The target is the ubiquinol-cytochrome c chaperone domain-containing protein from Theileria orientalis.

Target sequence: MEKVHPFMLICNTRTETPQYMEYFSLEFNNQTSKLLFTILHIWFIHRGFHRNNLETRKMLIWEHLWDRMRDILIASGGDSDTYERKLVDMQSRTFGLCLSFDEAFDFYNENGDPKMIKKIISRAFYNSENDGYGSENVDRLTFYSIMMESFMTQLPKRELKYGLFQWLVS

Starting minibinder sequence: MASKKEMIEFIKKLAKYKIEFLEFVVDVREEQRGTSDRDEEFREKLKELKEELEKNKDDLKKLREINRKLMEILMEMMRKNA

Predicted structure:
């Protein structure tokens, strides 16, 4: 638990700062958008852990996200059977989304073609029917994601392992 | 021809969005904690790379170098031991 707490703080620095979501034209007060933005940042760290064979940290960072999702569901009310079923569903959809990111980035890293990444970003974050945020917003978040995935996989193993980085400097 | 042209356009776009984001990060840092010499150095480096990007729009080797330098700036800004 304590081993991944600094990484959750690093993610929150960006996901809880309205200017960052606003930069990507994502609604800060929309809980779904905020959760998806959080999942994306946890996935960046996951890519670093995966590249460096940090399997325990990889497992623990996702367990921390599941605990946070459970807390959100409990705070919204309902009985335990209802929110546990919702949690399982959220986990399944999160896993599916992250597998799609893995495939799209592997394709990009092998071929230099960001088309699959743009498709996943557009569908997940901007709804394909919302053309007002079309190519510019999709491009901005797509190229940000390429840059951040590259950062996490280039970070030396020691610095990644001990969280010796930050996404907003104070 | 089309493949090289497409590659050049992609790499230019990648550099453009890297610069845009890094400038945004500097803006947020200055808003939250005021102006610092280090942040002004980052802003000057980004200005120089932006100018190099405009000057070298068809030179693939130079465009790749600009992108590499932008990643070095990102690493410097976001590593705690930098």
């Amino acid at each position: 638990m304590e081993k991944v707490h600094p990484f959750m703080l690093i993610c929150n620095t960006r996901t809880e700062t309205p200017q960052y979501m606003e930069y990507f034209s994502l609604e800060f007060n929309n809980q779904t958008s905020k959760l998806l933005f959080t999942i994306l940042h946890i996935w960046f760290i996951h890519r670093g852990f995966h590249r460096n064979n940090l399997e325990t940290r990889k497992m623990l960072i996702w367990e921390h996200l599941w605990d946070r999702m459970r807390d959100i569901l409990i705070a919204s009310g309902g009985d335990s059977d209802t929110y546990e079923r919702k949690l399982v569903d959220m986990q399944s959809r999160t896993f599916g989304l992250c597998l799609s990111f893995d495939e799209a980035f592997d394709f990009y890293n092998e071929n230099g073609d960001p088309k699959m990444i743009k498709k996943i970003i557009s569908r997940a974050f901007y709804n394909s029917e919302n053309d007002g945020y079309g190519s510019e917003n999709v491009d901005r978040l797509t190229f940000y994601s390429i840059m951040m995935e590259s950062f996490m996989t280039q970070l030396p193993k020691r610095e990644l392992k001990y969280g010796l980085f930050q996404w907003l400097v104070s | 021809m089309a493949s090289k042209k497409e590659m050049i356009e992609f790499i230019k776009k990648l550099a453009k969005y890297k610069i845009e984001f890094l400038e945004f990060v500097v803006d947020v840092r200055e808003e939250q904690r005021g102006t610092s010499d280090r942040d002004e150095e980052f802003r000057e480096k980004l200005k120089e790379l932006k100018e190099e990007l405009e000057k070298n729009k068809d030179d693939l080797k130079k465009l790749r170098e600009i992108n590499r330098k932008l990643m070095e700036i990102l690493m410097e800004m976001m590593r705690k031991n930098a």

All structures and binding outcomes here come from computation, and none has been measured.

## Candidate 1: Glu20

Aspartate in place of the binder's Glu20 ranks about the same as the starting sequence, which remains the working design. From the first helix, glutamate forms a hydrogen bond with target Tyr23 and a salt bridge with Arg140, but lies near the like-charged Glu136. The shorter aspartate only grazes Tyr23, so lost attraction and relieved repulsion may cancel.

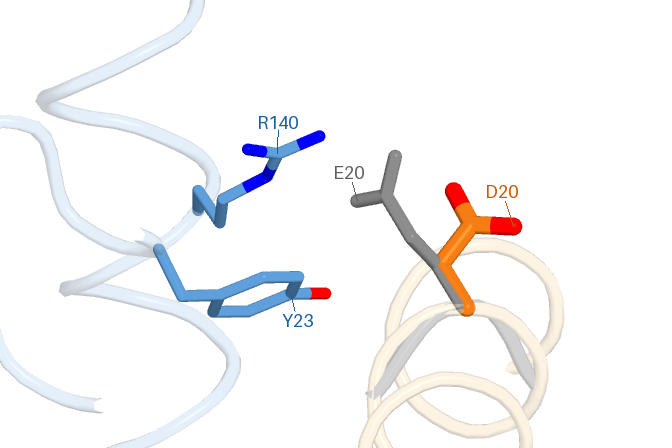
Aspartate (orange) in place of binder Glu20 (gray), with target Tyr23 and Arg140 in blue. Only one of the repeated predictions is pictured each time, with dashes for its possible hydrogen bonds; some don't hold up in repeat predictions, and the text doesn't count them.

## Candidate 2: Phe24

Leucine in place of the binder's Phe24 leaves the ranking essentially unchanged and is not kept. The first-helix ring rests against target Gln19, Tyr20 and Tyr23. Leucine retains both tyrosines while binder Val28 picks up Gln19, suggesting that a smaller hydrophobic side chain is enough.

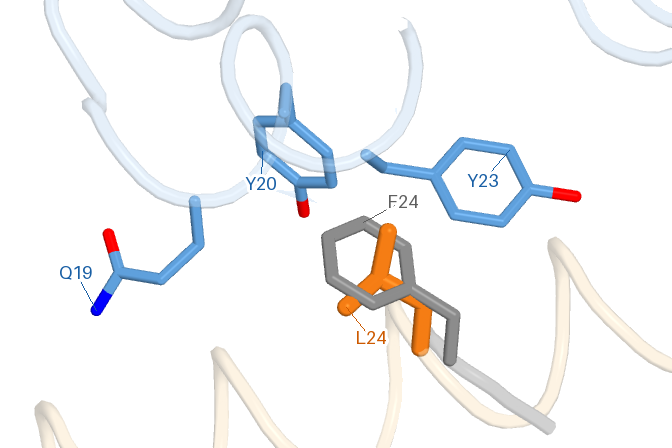
Leucine in place of binder Phe24, beside target Gln19, Tyr20 and Tyr23.

## Candidate 3: Phe24

With glutamine in place of binder Phe24, the candidate ranks worse and is dropped. Glutamine still meets target Tyr20 and Tyr23, and it adds a hydrogen bond to the Gln19 backbone. Since leucine is tolerated, the likely cost is a polar amide against an aromatic surface better suited to a nonpolar partner.

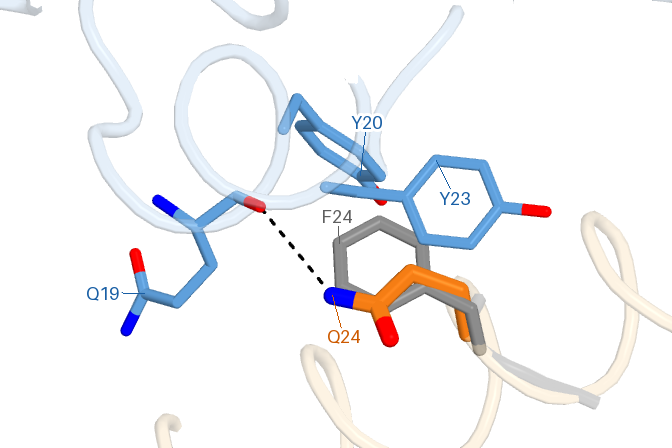
Glutamine in place of binder Phe24, with target Gln19, Tyr20 and Tyr23.

## Candidate 4: Gln32

Lysine in place of binder Gln32 makes no appreciable predicted difference, so glutamine stays. Late in the first helix, glutamine only brushes target Thr17 and Leu168, whereas lysine lies against Val169. That peripheral contact seems to add little.

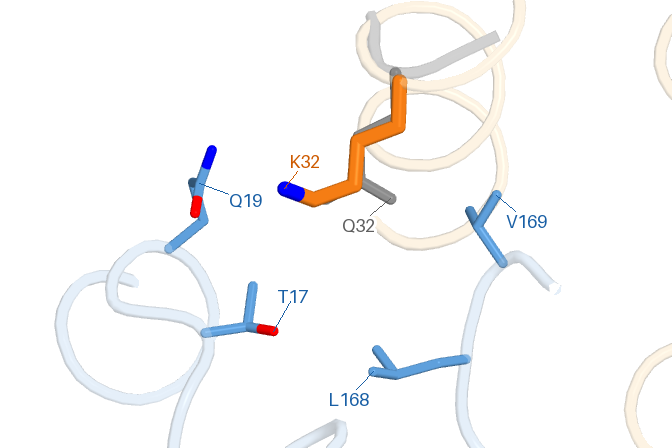
Lysine in place of binder Gln32, near target Thr17, Gln19, Leu168 and Val169.

## Candidate 5: Arg33

Tryptophan in place of binder Arg33 ranks level with the working design and is set aside. Arginine touches target Ser170 and hydrogen-bonds to its backbone. Tryptophan gives up that bond but covers both Val169 and Ser170, apparently an even trade at the end of the target chain.

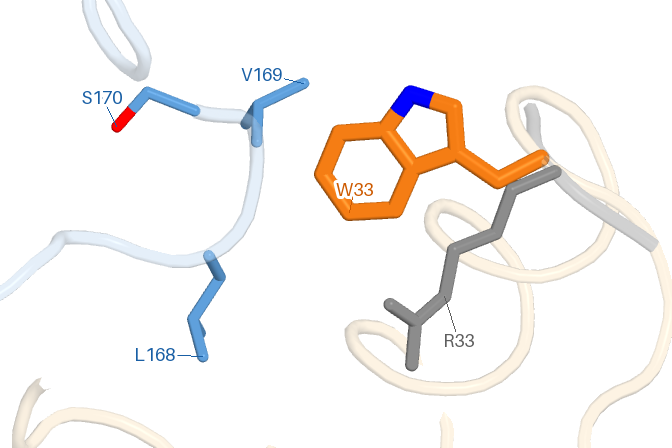
Tryptophan in place of binder Arg33, alongside target Leu168, Val169 and Ser170.

## Candidate 6: Gln32

Methionine in place of binder Gln32 brings neither a predicted gain nor a loss, and is not adopted. Like lysine, it exchanges glancing contact with target Thr17 and Leu168 for packing against Val169. Polar, charged and nonpolar residues fare alike, which suggests that little depends on this position.

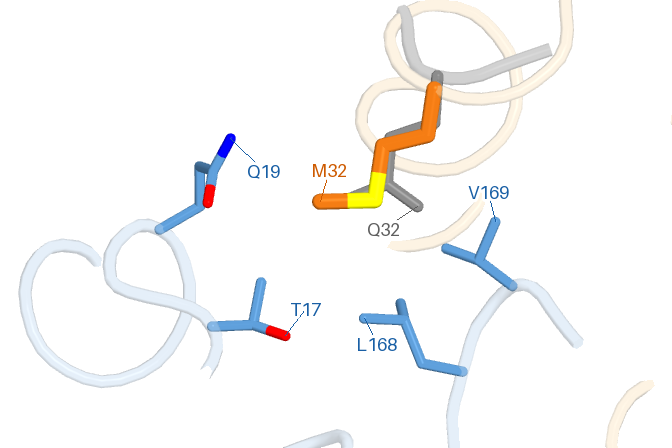
Methionine in place of binder Gln32, near target Thr17, Gln19, Leu168 and Val169.

## Candidate 7: Lys18

Arginine in place of binder Lys18 gives a predicted loss, and lysine is retained. Both side chains reach target Met147 from the middle of the first helix. Elsewhere, binder Lys16 loses its salt bridge to target Glu136, and binder Glu20 stops packing against target Tyr23. The bulkier tip may disturb its neighbours, but the contact at position 18 does not explain the result.

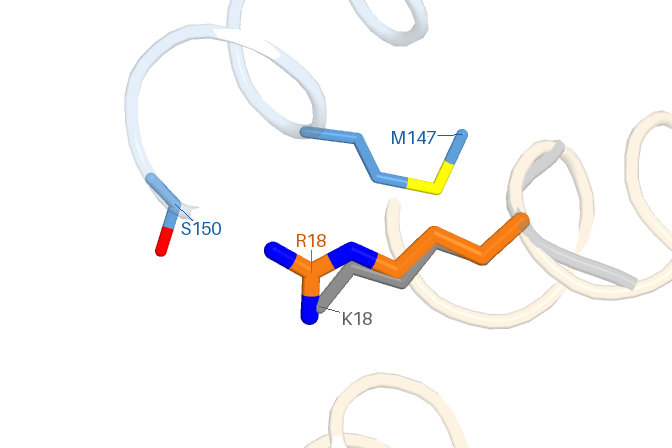
Arginine in place of binder Lys18, with target Met147 and Ser150.

## Candidate 8: Glu31

The ranking holds steady with asparagine in place of binder Glu31, and the working design is unchanged. Glutamate only skims target Gln19, and asparagine finds no lasting partner. There is probably little to lose here in this pose.

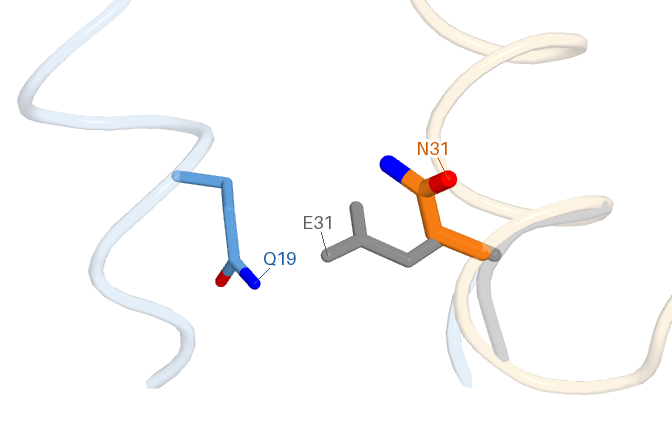
Asparagine in place of binder Glu31, shown with target Gln19.

## Candidate 9: Tyr17

Phenylalanine in place of binder Tyr17 ranks better, and this candidate becomes the working design. The first-helix tyrosine hydrogen-bonds to target Glu136 and lies along Asp139, Arg140 and Phe143. Without the hydroxyl, the ring leaves the acidic residues, keeps Arg140 and Phe143, and reaches the target's Phe24, Tyr144 and Met147.

Settling into this largely hydrophobic pocket probably outweighs the salt bridges lost between binder Lys13 and target Asp139 and between binder Lys16 and target Glu136. Lys13 also ceases to sit near the like-charged target Lys118, which may help.

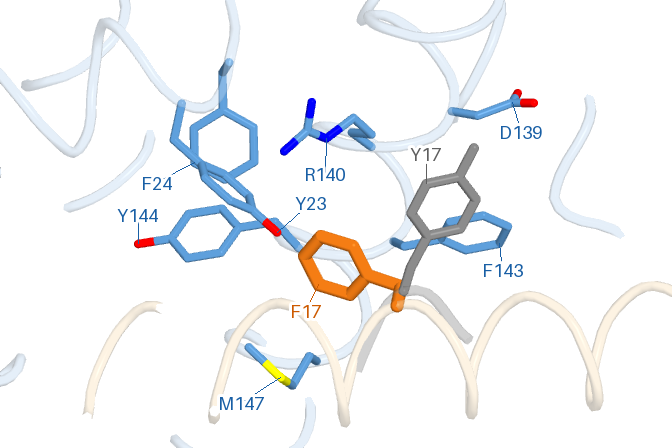
Phenylalanine in place of binder Tyr17, among target Phe24, Asp139, Arg140, Phe143, Tyr144 and Met147.

## Candidate 10: Val25

Aspartate in place of binder Val25 yields a predicted gain and joins Phe17 in the working design. Valine hardly reaches target Tyr20 from the first helix. Aspartate accepts a hydrogen bond from that tyrosine and forms a salt bridge with target Arg14, which binder Phe21 now touches as well. The gain plausibly comes from giving these polar target groups a complementary partner.

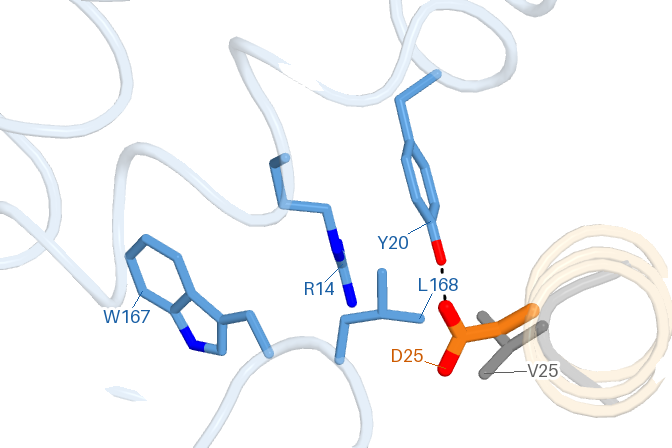
Aspartate in place of binder Val25, with target Arg14, Tyr20, Trp167 and Leu168.

## Candidate 11: Lys18

Leucine in place of binder Lys18 ranks worse than the new working design and is discarded. It still touches target Met147, but binder Phe17 loses that residue, while binder Leu14 and Phe21 lose target Ile146 and Phe24, respectively. As with arginine, the visible changes fall on neighbours, so lysine's slender, flexible chain may leave them more room to pack.

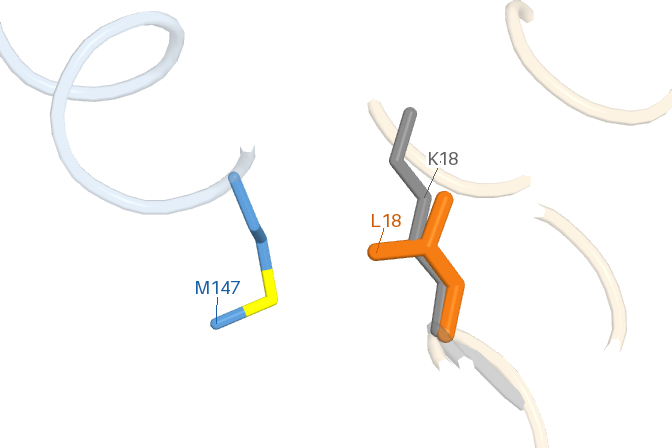
Leucine in place of binder Lys18, next to target Met147.

## Candidate 12: Asp25

Serine in place of binder Asp25 produces a predicted loss, so aspartate stays. Serine preserves the hydrogen bond to target Tyr20 and adds contact with Leu168, but the salt bridge to Arg14 disappears. This points to the charge as aspartate's main contribution, although other contacts also go, including a hydrogen bond between binder Glu31 and target Gln19.

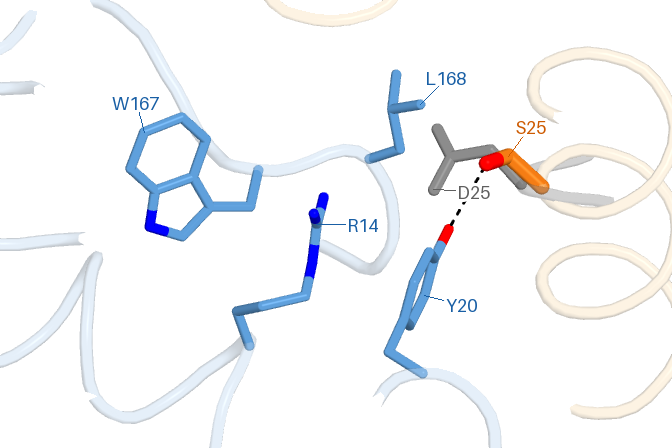
Serine in place of binder Asp25, with target Arg14, Tyr20, Trp167 and Leu168.

## Candidate 13: Phe17

With tryptophan in place of binder Phe17, the candidate ranks far worse and is rejected. The ring loses the target's Phe24, Tyr144 and Met147 and lies along Glu136, Asp139, Arg140 and Phe143, much as tyrosine does but without its hydrogen bond. The pocket appears to admit a plain phenyl ring while excluding larger, more polar ones.

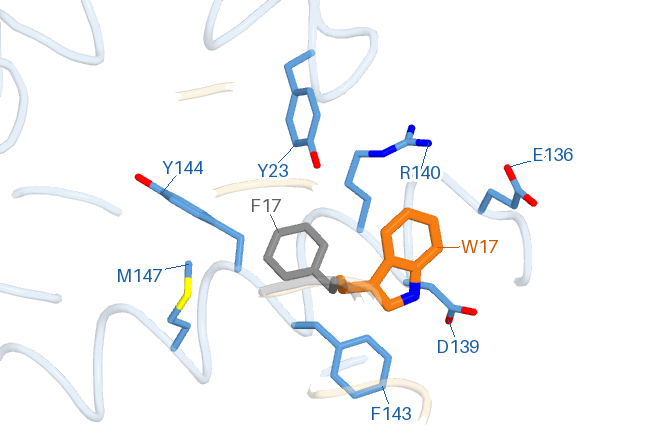
Tryptophan in place of binder Phe17, among target Glu136, Asp139, Arg140, Phe143, Tyr144 and Met147.

## Candidate 14: Leu14

Proline in place of binder Leu14 causes a large predicted loss and is not kept. Leucine sits against target Phe143 and Ile146. The proline variant cannot be placed reliably on the target, so its contacts are unknown. Proline lacks the backbone hydrogen that helical bonding needs, and it probably distorts the first helix.

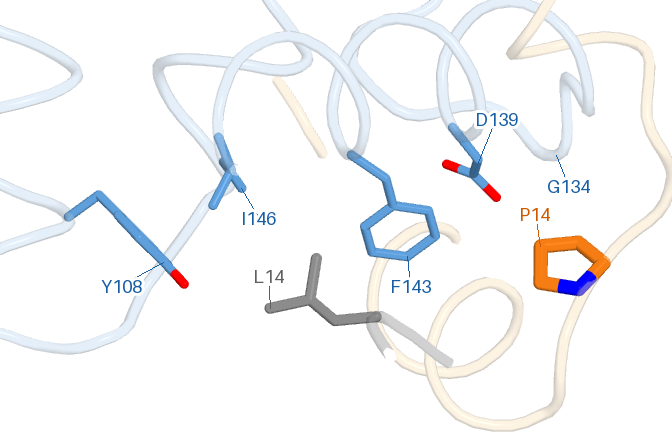
Proline in place of binder Leu14, overlaid on the working design's pose near target Tyr108, Phe143 and Ile146.

## Candidate 15: Leu14

Tyrosine in place of binder Leu14 ranks on a par with the working design, which keeps leucine. Tyrosine maintains contact with target Phe143 and Ile146, and it also touches Met147 and hydrogen-bonds to its backbone. The site seems to have room for a ring, though the extra contacts bring no clear predicted benefit.

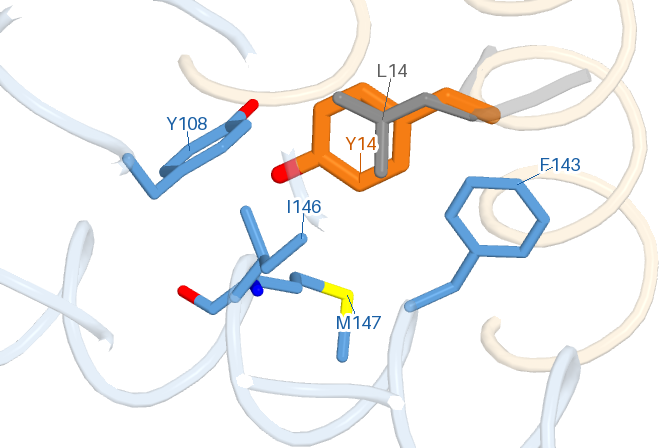
Tyrosine in place of binder Leu14, beside target Tyr108, Phe143, Ile146 and Met147.

## Candidate 16: Phe24

Leucine in place of binder Phe24, now alongside Phe17 and Asp25, again leaves the ranking about even and is not carried forward. As before, leucine holds target Tyr20 and Tyr23 while binder Val28 takes over Gln19. The repeat supports the idea that hydrophobicity matters more here than aromaticity.

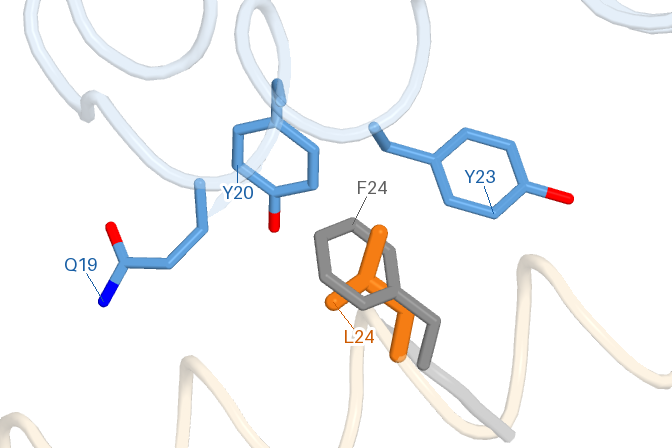
Leucine in place of binder Phe24, shown with target Gln19, Tyr20 and Tyr23.

## Candidate 17: Phe21

Glutamine in place of binder Phe21 ranks far worse, and phenylalanine stays. From the middle of the first helix, the ring spans the target's Arg14, Tyr20, Tyr23, Phe24, Tyr144 and Met147. Glutamine retains only Tyr144 and Met147, and binder Phe17 also loses target Phe24 and Tyr144. Phe21 thus looks like a central anchor that helps seat the neighbouring ring.

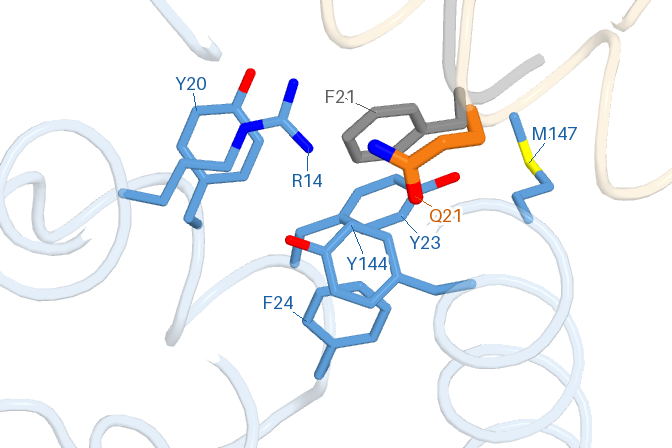
Glutamine in place of binder Phe21, among target Arg14, Tyr20, Tyr23, Phe24, Tyr144 and Met147.

## The resulting design

The best design carries two mutations, phenylalanine in place of Tyr17 and aspartate in place of Val25. It ranks better than the start, and its interface is predicted with confidence.

Final sequence: MASKKEMIEFIKKLAKFKIEFLEFDVDVREEQRGTSDRDEEFREKLKELKEELEKNKDDLKKLREINRKLMEILMEMMRKNA

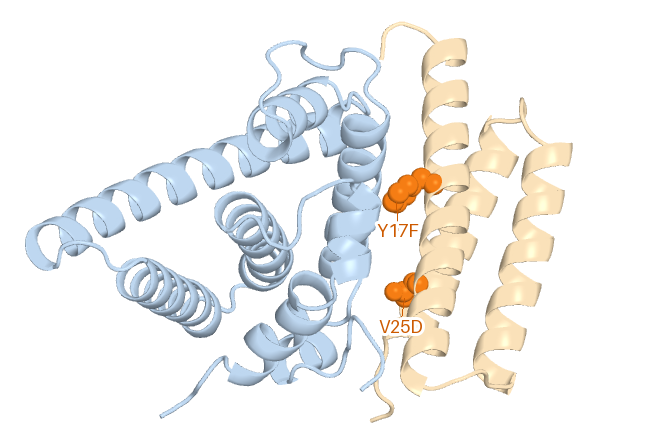
The whole final complex, with the target pale blue, the binder pale orange and the mutated side chains Phe17 and Asp25 as orange spheres.

## What the target wants

The predictions favor a helix that presents phenylalanines at binder positions 17 and 21 to the hydrophobic patch around target Phe24, Tyr144 and Met147. Beside them, they favor aspartate at 25, paired with target Arg14 and Tyr20, and lysine at 18. The flanking positions are more permissive, with leucine or tyrosine serving at 14 and phenylalanine or leucine at 24.

Other modelled contacts remain untested by mutation. Binder Phe10 meets target Tyr108, Pro114 and Phe143, while Met71, Leu74, Met75 and Met78 of the binder's third helix gather around target Phe151. Binder Arg79 pairs with target Glu159, and binder Met78 and Lys80 form backbone hydrogen bonds with target Gln166 and Leu164, respectively.

In the binder, the predictions weigh most heavily against proline at 14, tryptophan at 17 and glutamine at 21. They also disfavor tyrosine at 17, arginine or leucine at 18, glutamine at 24, and uncharged valine or serine at 25. The mutations tried at 20, 31, 32 and 33 change little, suggesting that well-fitted central rings and a matched charge beside them matter more than added contacts at the rim.